User: The target is a phage-related protein from Bacillales: MKNQLIPYQKRDGTCPVDEFIDSLNQKDSAKVLRAMLILEELGLRAGAPLVKHLQDGIFELRVKQSSNIQRIMLFHWFQGNLILLHGFTKKTQKTPSSELERAKRYRADFLIRYAKEQIQDYLVEITERRGTNHE

The starting binder is this nanobody: QVQLQESGGGLVQAGGSLRLSCAASGRINRIVATGWYRQAPGKEREFVATILVDERTYYADSVKGRFTISRDNAKNTVYLQMNSLKPEDTAVYYCAAGKYAGSFTAARREEYYDYWGQGTQVTVSS

Co-folded model of the target and the binder:
Amino acid sequence: MKNQLIPYQKRDGTCPVDEFIDSLNQKDSAKVLRAMLILEELGLRAGAPLVKHLQDGIFELRVKQSSNIQRIMLFHWFQGNLILLHGFTKKTQKTPSSELERAKRYRADFLIRYAKEQIQDYLVEITERRGTNHE
Amino acid sequence: QVQLQESGGGLVQAGGSLRLSCAASGRINRIVATGWYRQAPGKEREFVATILVDERTYYADSVKGRFTISRDNAKNTVYLQMNSLKPEDTAVYYCAAGKYAGSFTAARREEYYDYWGQGTQVTVSS
């Protein structure tokens, strides 16, 4: 089964995952991208230590050990399409409830706006907006 | 906005070596693939090599065993070491970088690269 990692885009056109990755230093952003590559290849079946189910179909992609611990929240939409909701740097061992609630809010917004039949339209939309950052 | 600056091109005898460099600057945090394409006069631009952020590498069949792609993360620079050069390697070499766009599996396809350098000429004399 092919997996596809698709970033969630807010109504204003910004992508929380993109903003998170852009906020990191280069070493940490590379680690996050590597983890995303592995997740795309293996899917949610990879399990721990790469990905962990938290609650109600919200999963946490876990970037391997470093001085900073980065996480990306995601959910499975359909047919291997994984929607990346947002990222954060974990300051404690436990995932803050606020980050889980933020993920649930973004998932709710995504699911209200898009039916499964609209996936190709969504992919075109996010590609155009992300490709025109300064244009 | 990503800027790519190639260097290291030039004239070399067949059998010789060159190392191309591609220095990246700007908003590079989301770059997942950096690679090289080349275009000889009158020909279509063709894939040469790419390196992914997890260090997987891919090479065109015509350069396997002779060319090595590598990356220096501290300098944000990707290198193409070209050994055993042949006249058929003569071309303008372009550095290209792609950011994540829903799939990592198409890193050999030109359409997945968002940013391109100006090109550097490599000429291999017989």
């Amino acid at each position: 089964m092919k997996n596809q990692l698709i970033p969630y885009q807010k109504r204003d056109g910004t992508c929380p995952v993109d903003e998170f990755i852009d906020s990191l230093n280069q070493k940490d952003s590379a680690k996050v991208l590597r983890a995303m590559l592995i997740l795309e290849e293996l899917g949610l079946r990879a399990g721990a230590p790469l990905v962990k189910h938290l609650q109600d179909g919200i999963f946490e992609l876990r970037v391997k050990q470093s001085s900073n611990i980065q996480r990306i929240m995601l959910f499975h939409w359909f047919q291997g399409n994984l929607i990346l909701l947002h990222g954060f740097t974990k300051k404690t061992q436990k995932t803050p409830s606020s980050e889980l609630e933020r993920a649930k809010r973004y998932r709710a917004d995504f699911l209200i706006r898009y039916a499964k039949e609209q996936i190709q339209d969504y992919l075109v939309e996010i590609t155009e907006r992300r490709g025109t950052n300064h244009e | 906005q990503v800027q790519l600056q190639e260097s290291g091109g030039g004239l070399v005898q067949a059998g010789g070596s060159l190392r191309l460099s591609c220095a990246a600057s700007g908003r590079i945090n989301r770059i997942v693939a950096t690679g090289w394409y080349r275009q000889a006069p009158g020909k279509e631009r063709e894939f040469v090599a790419t390196i992914l952020v997890d260090e997987r590498t891919y090479y065109a069949d015509s350069v396997k065993g002779r060319f090595t792609i590598s990356r220096d993360n501290a300098k944000n620079t990707v290198y193409l070491q070209m050994n055993s050069l042949k006249p058929e390697d003569t071309a303008v070499y372009y550095c290209a970088a792609g950011k994540y766009a829903g799939s990592f599996t198409a890193a050999r396809r030109e359409e997945y690269y968002d940013y391109w350098g100006q090109g550097t000429q490599v000429t291999v004399s017989s």

Where do they meet?

Model: The nanobody's three CDR loops cover a mostly helical site, including the target's hydrophobic Leu33, Met36 and Leu37 and acidic Asp18, Asp22, Glu40 and Glu41. Numbering is sequential along each chain, with no antibody scheme. All structures and binding outcomes here are computed predictions, not measurements.

User: In CDR1, Asn29 hydrogen-bonds to the target's backbone at Ile21, Asp22 and Leu24. In CDR3, Tyr100 bonds to target Leu5, Glu40 and Arg130, while Gly102 makes little contact. True or false: N29D, Y100M and G102Y together cost binding.

Model: True, predicted binding falls sharply. No reliable pose emerges, so contacts cannot show which mutation is responsible.

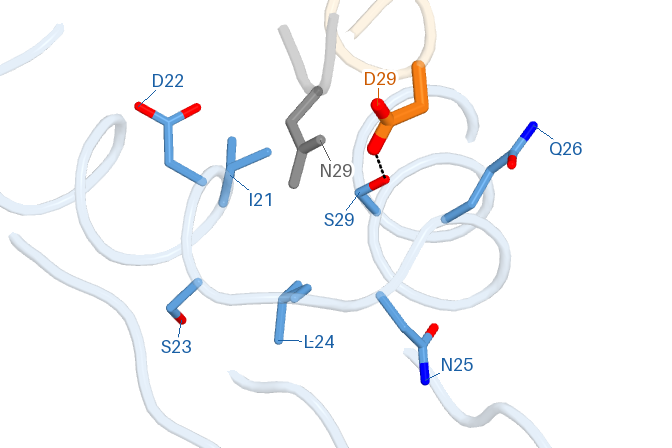
N29D beside target Ile21, Asp22 and Leu24, with the old side chain gray, the new one orange and the target blue. In every panel, a dashed line is a polar contact in that particular model; only those that persist from model to model count as bonds in the text.

User: In CDR2, Leu52 rests on target Leu37, and Asp54 on Arg34 and Leu37. Could L52H with D54E tighten the hold?

Model: No, the modelled hold is looser. Glu54 keeps both partners, but His52 has no stable contact and binder Val53 loses target Arg34. A polar ring may cover Leu37 less well than leucine.

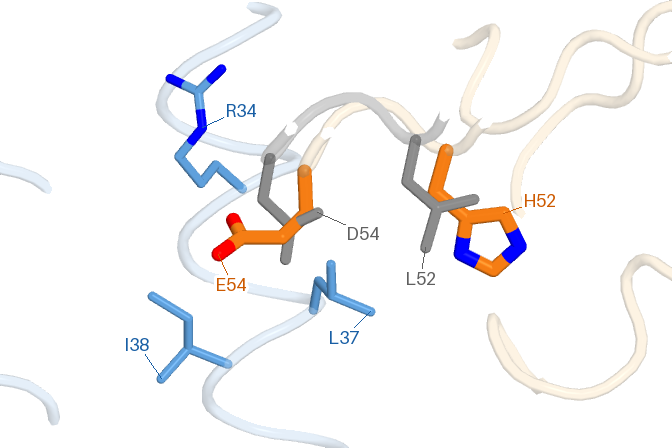
L52H and D54E near target Arg34 and Leu37.

User: Binder Arg56 forms a salt bridge with target Glu41. Does R56K, with N29H at the backbone-binding asparagine, make a stronger partner?

Model: No, a weaker one is predicted. Lys56 keeps the bridge, but of Asn29's three bonds to the target backbone, His29 retains only that to Asp22, which is the likelier cause.

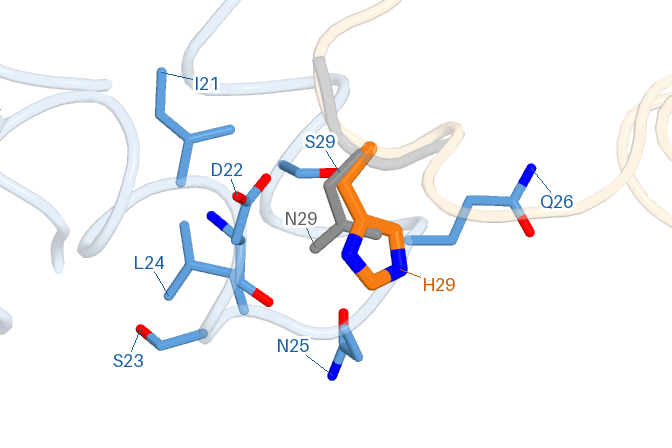
N29H near target Asp22, Gln26 and Ser29.

User: CDR1's Arg27 and Ile31 only graze target Asp22 and Leu33, respectively. True or false: R27L with I31F costs binding.

Model: True, binding is predicted to drop. Neither new side chain gains a real contact, and the pose shifts. Binder Arg30 picks up bonds to the target backbone while Asn29 loses two, suggesting that these peripheral residues help position the loop.

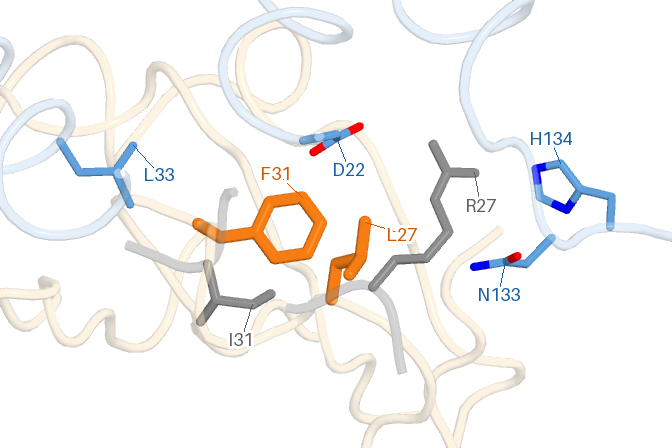
R27L and I31F with target Asp22 and Leu33.

User: Binder Arg30 forms salt bridges with target Asp18 and Asp22. Could R30Y, with R27Y at the periphery, tighten the hold?

Model: No, the predicted hold is far looser, with no trustworthy pose to inspect. Removing two positive charges beside an acidic patch is a plausible cause.

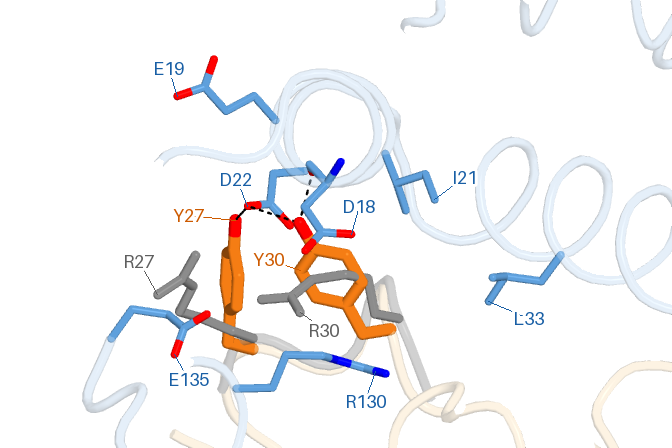
R30Y and R27Y near target Asp18 and Asp22.

User: Return to binder Leu52 and Asp54, both against target Leu37. Does L52G with D54P make a stronger partner?

Model: No, the computed result is weaker. Gly52 loses contact, Pro54 only skims target Arg34 and Leu37, and binder Val53 leaves target Ala30. Glycine offers no side chain, and both mutations may reshape the loop.

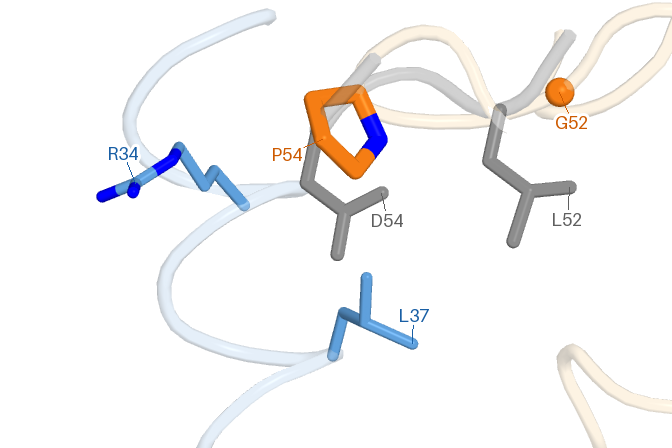
L52G and D54P beside target Arg34 and Leu37.

User: Besides its hydrogen bonds, binder Tyr100 lies against target Leu5 and Met36, while Phe104 covers Met36, Leu37 and Glu40. True or false: Y100W with F104L costs binding.

Model: False; predicted binding is about the same, so the starting design remains the current lead. Trp100 gives up two hydrogen bonds but reaches target Pro7 and Leu84. Leu104 keeps only Leu37, which binder Leu52 releases. The gains and losses may cancel.

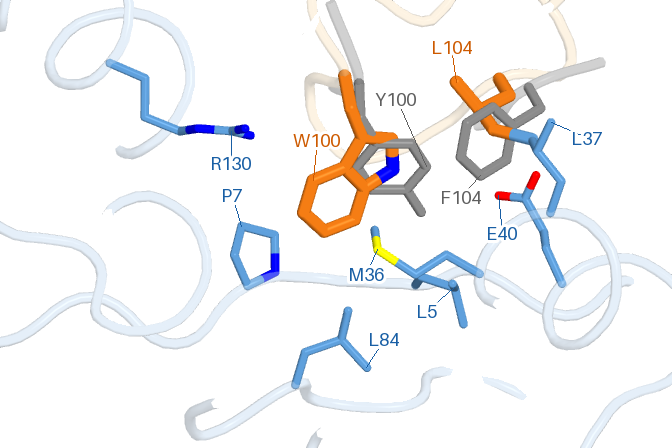
Y100W and F104L among target Pro7, Met36, Leu37 and Leu84.

User: Binder Val53 nestles against target Ala30, Leu33, Arg34 and Leu37. Could V53K, with Y100W and with R30W at the salt-bridging arginine, tighten the hold?

Model: No, the modelled hold is much looser. Trp100 again reaches Pro7 and Leu84, but Trp30 cannot form salt bridges, and Lys53 loses Leu37 while bringing positive charge near target Arg34. Those two mutations are the likelier culprits.

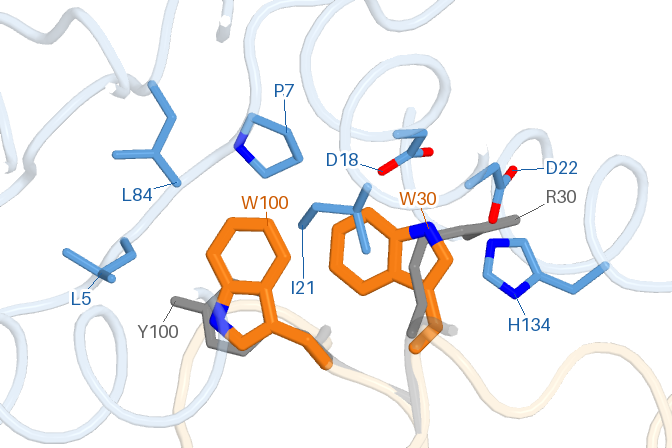
Y100W and R30W with target Pro7, Asp18, Asp22 and Leu84.

User: Binder Gly102 just brushes target Gln4, Leu5 and Glu40. Does G102V with Y100W make a stronger partner?

Model: Yes, it is predicted to be stronger and becomes the current lead. Trp100 sits against target Leu5, Pro7, Met36 and Leu84, Val102 reaches Leu123, and binder Thr105 meets Lys2. The pair probably buries more hydrophobic surface.

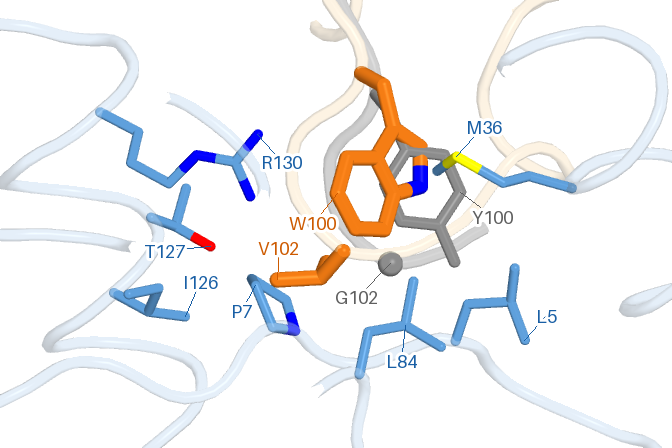
Y100W and G102V near target Leu5, Pro7, Met36 and Ile126.

User: Binder Asn29 still grips the target backbone, and Arg56 still pairs with Glu41. True or false: N29Q with R56Y costs binding.

Model: True, the prediction shows a loss. Gln29 keeps the Leu24 bond but not those to Ile21 and Asp22, and Tyr56 finds no lasting partner. Either the longer amide or the missing charge could be responsible.

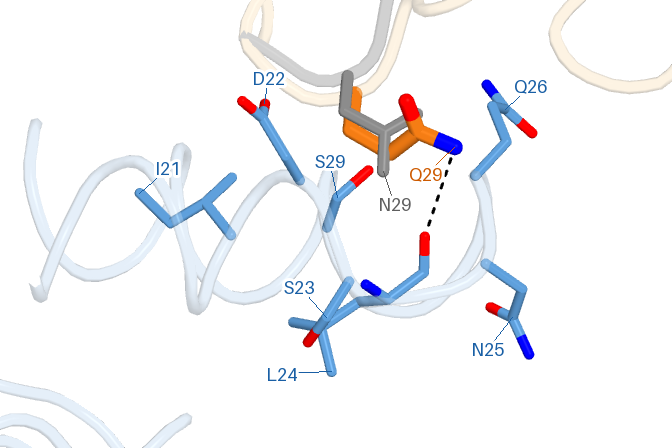
N29Q beside target Ile21, Asp22 and Leu24.

User: In CDR3, Ser103 lightly touches target Gln4, Leu5 and Glu40, and Phe104 covers Met36, Leu37 and Glu40. Could S103P with F104L tighten the hold?

Model: Yes, a tighter hold is predicted, making this variant the current lead. Leu104 keeps phenylalanine's contacts, and Pro103 hardly touches the target. Binder Val32, Lys99 and Trp100 gain contacts with target Leu37, Arg130 and Val17, respectively. Proline may steady the loop, though neither mutation is tested alone.

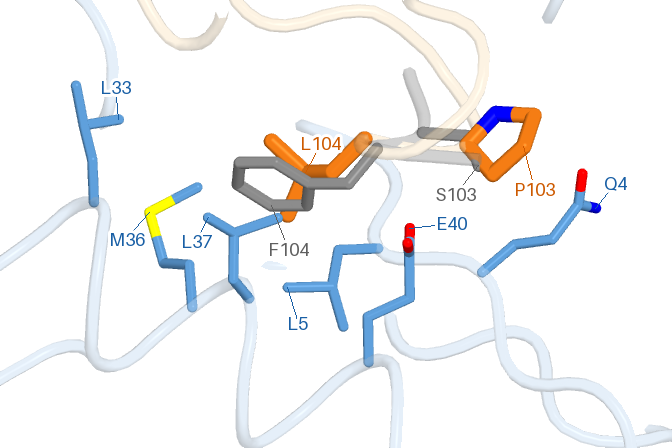
S103P and F104L near target Met36, Leu37 and Glu40.

User: Binder Val32 now contacts target Leu33 and Leu37, while Thr105 grazes Leu37 and Glu40. Does V32L with T105S make a stronger partner?

Model: No, a weaker one is expected. Ser105's backbone bonds to Glu40, but Leu32 loses Leu33, and binder Lys99 loses its bond to target Arg130. Leucine may be too bulky here.

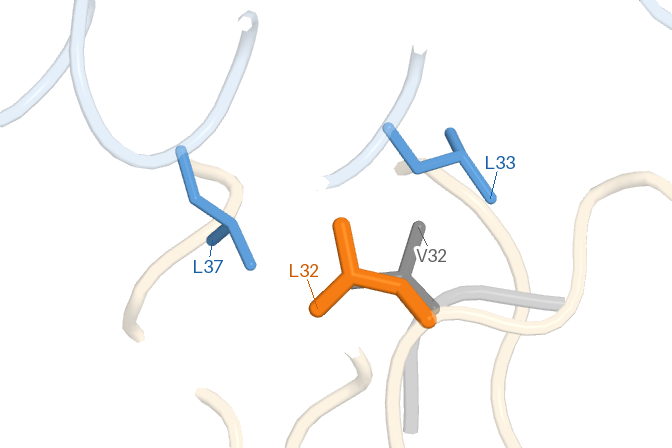
V32L beside target Leu33 and Leu37.

User: Binder Ile28 leans on target Gln26, next to the backbone-binding Asn29. True or false: I28N and N29T, with V32L again, cost binding.

Model: True, modelled binding declines. Asn28 bonds to Gln26 and Thr29 to Asp22, but Asn29's three bonds to the target backbone vanish, and Leu32 again misses Leu33. The new bonds apparently cannot compensate.

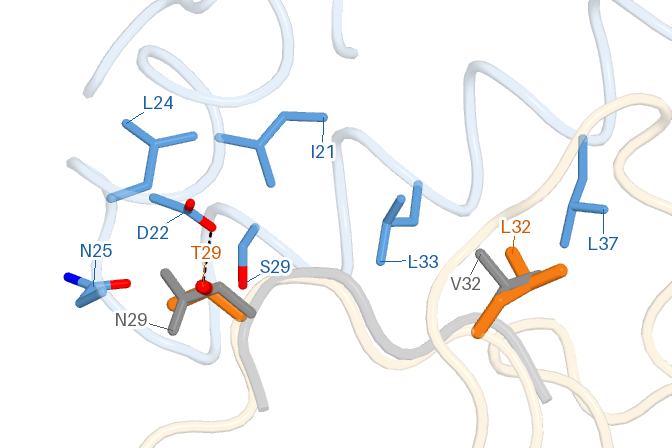
N29T and V32L with target Asp22, Ser29, Leu33 and Leu37.

User: Binder Asp54 lies against target Arg34 and Leu37, whereas CDR3's Gly98 and Arg109 have no consistent contact. Could D54N, G98R and R109D tighten the hold?

Model: Yes, the computed hold is tighter, and this becomes the current lead. Asn54 keeps the same partners, and Arg98 and Asp109 stay off the interface. Binder Thr105 gains a hydrogen bond to target Glu40 while a few other contacts fade, so the contacts don't clearly explain the gain.

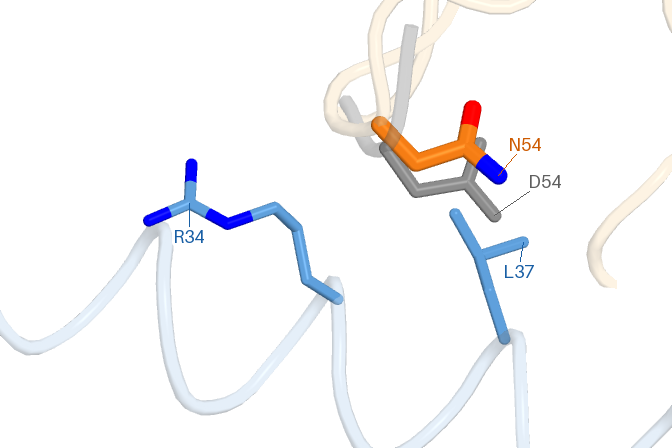
D54N beside target Arg34 and Leu37.

User: Binder Val32 rests on target Leu33, and Pro103 just skims Glu40. Does V32N with P103A make a stronger partner?

Model: No, it is predicted to be far weaker. Asn32 scarcely reaches Leu33, Ala103 remains peripheral, and binder Val102 and Thr105 lose contacts with target Ile6 and Glu40. A polar group on hydrophobic surface and a looser CDR3 may both contribute.

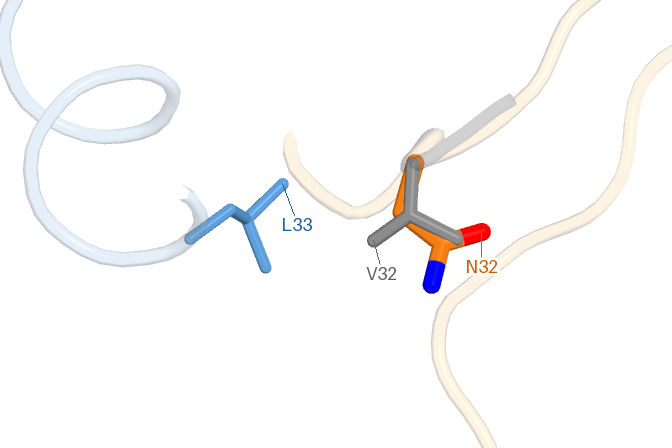
V32N beside target Leu33.

User: Which design comes out best?

Model: The one carrying D54N, G98R, Y100W, G102V, S103P, F104L and R109D. Its interface is confidently modelled, and it is predicted to bind far better than the start.

Its sequence is: QVQLQESGGGLVQAGGSLRLSCAASGRINRIVATGWYRQAPGKEREFVATILVNERTYYADSVKGRFTISRDNAKNTVYLQMNSLKPEDTAVYYCAARKWAVPLTAARDEEYYDYWGQGTQVTVSS

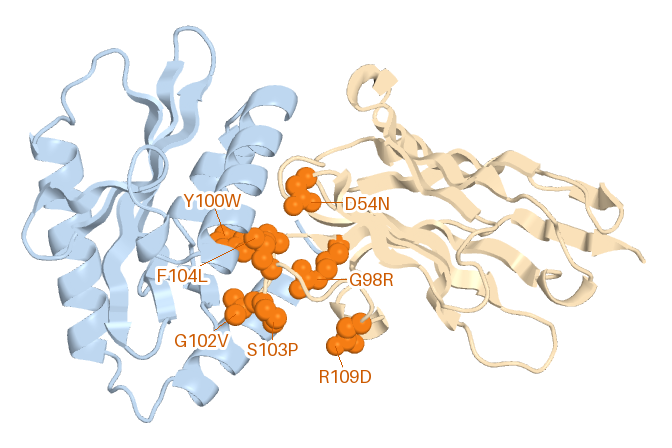
The final complex, with the target pale blue, the binder pale orange and the changed side chains as orange spheres.

User: What does this target want from a binder?

Model: The predictions favor a hydrophobic center with polar anchors. Binder Trp100 supplies a large ring against target Leu5, Pro7, Met36 and Leu84, and Val102 reaches Leu123. Aliphatic side chains at binder positions 32, 53 and 104 cover the target helix bearing Leu33 and Leu37, with Pro103 possibly bracing CDR3.

The favored anchors are a short amide at binder position 29 for the target backbone, Arg30 for Asp18 and Asp22, a positive charge at 56 for Glu41, and Thr105's hydroxyl for Glu40. The predictions discourage replacing binder Asn29, Arg30 or Leu52, making Val32 larger or polar, or charging Val53. Because every variant combines mutations, these single-position preferences remain inferences.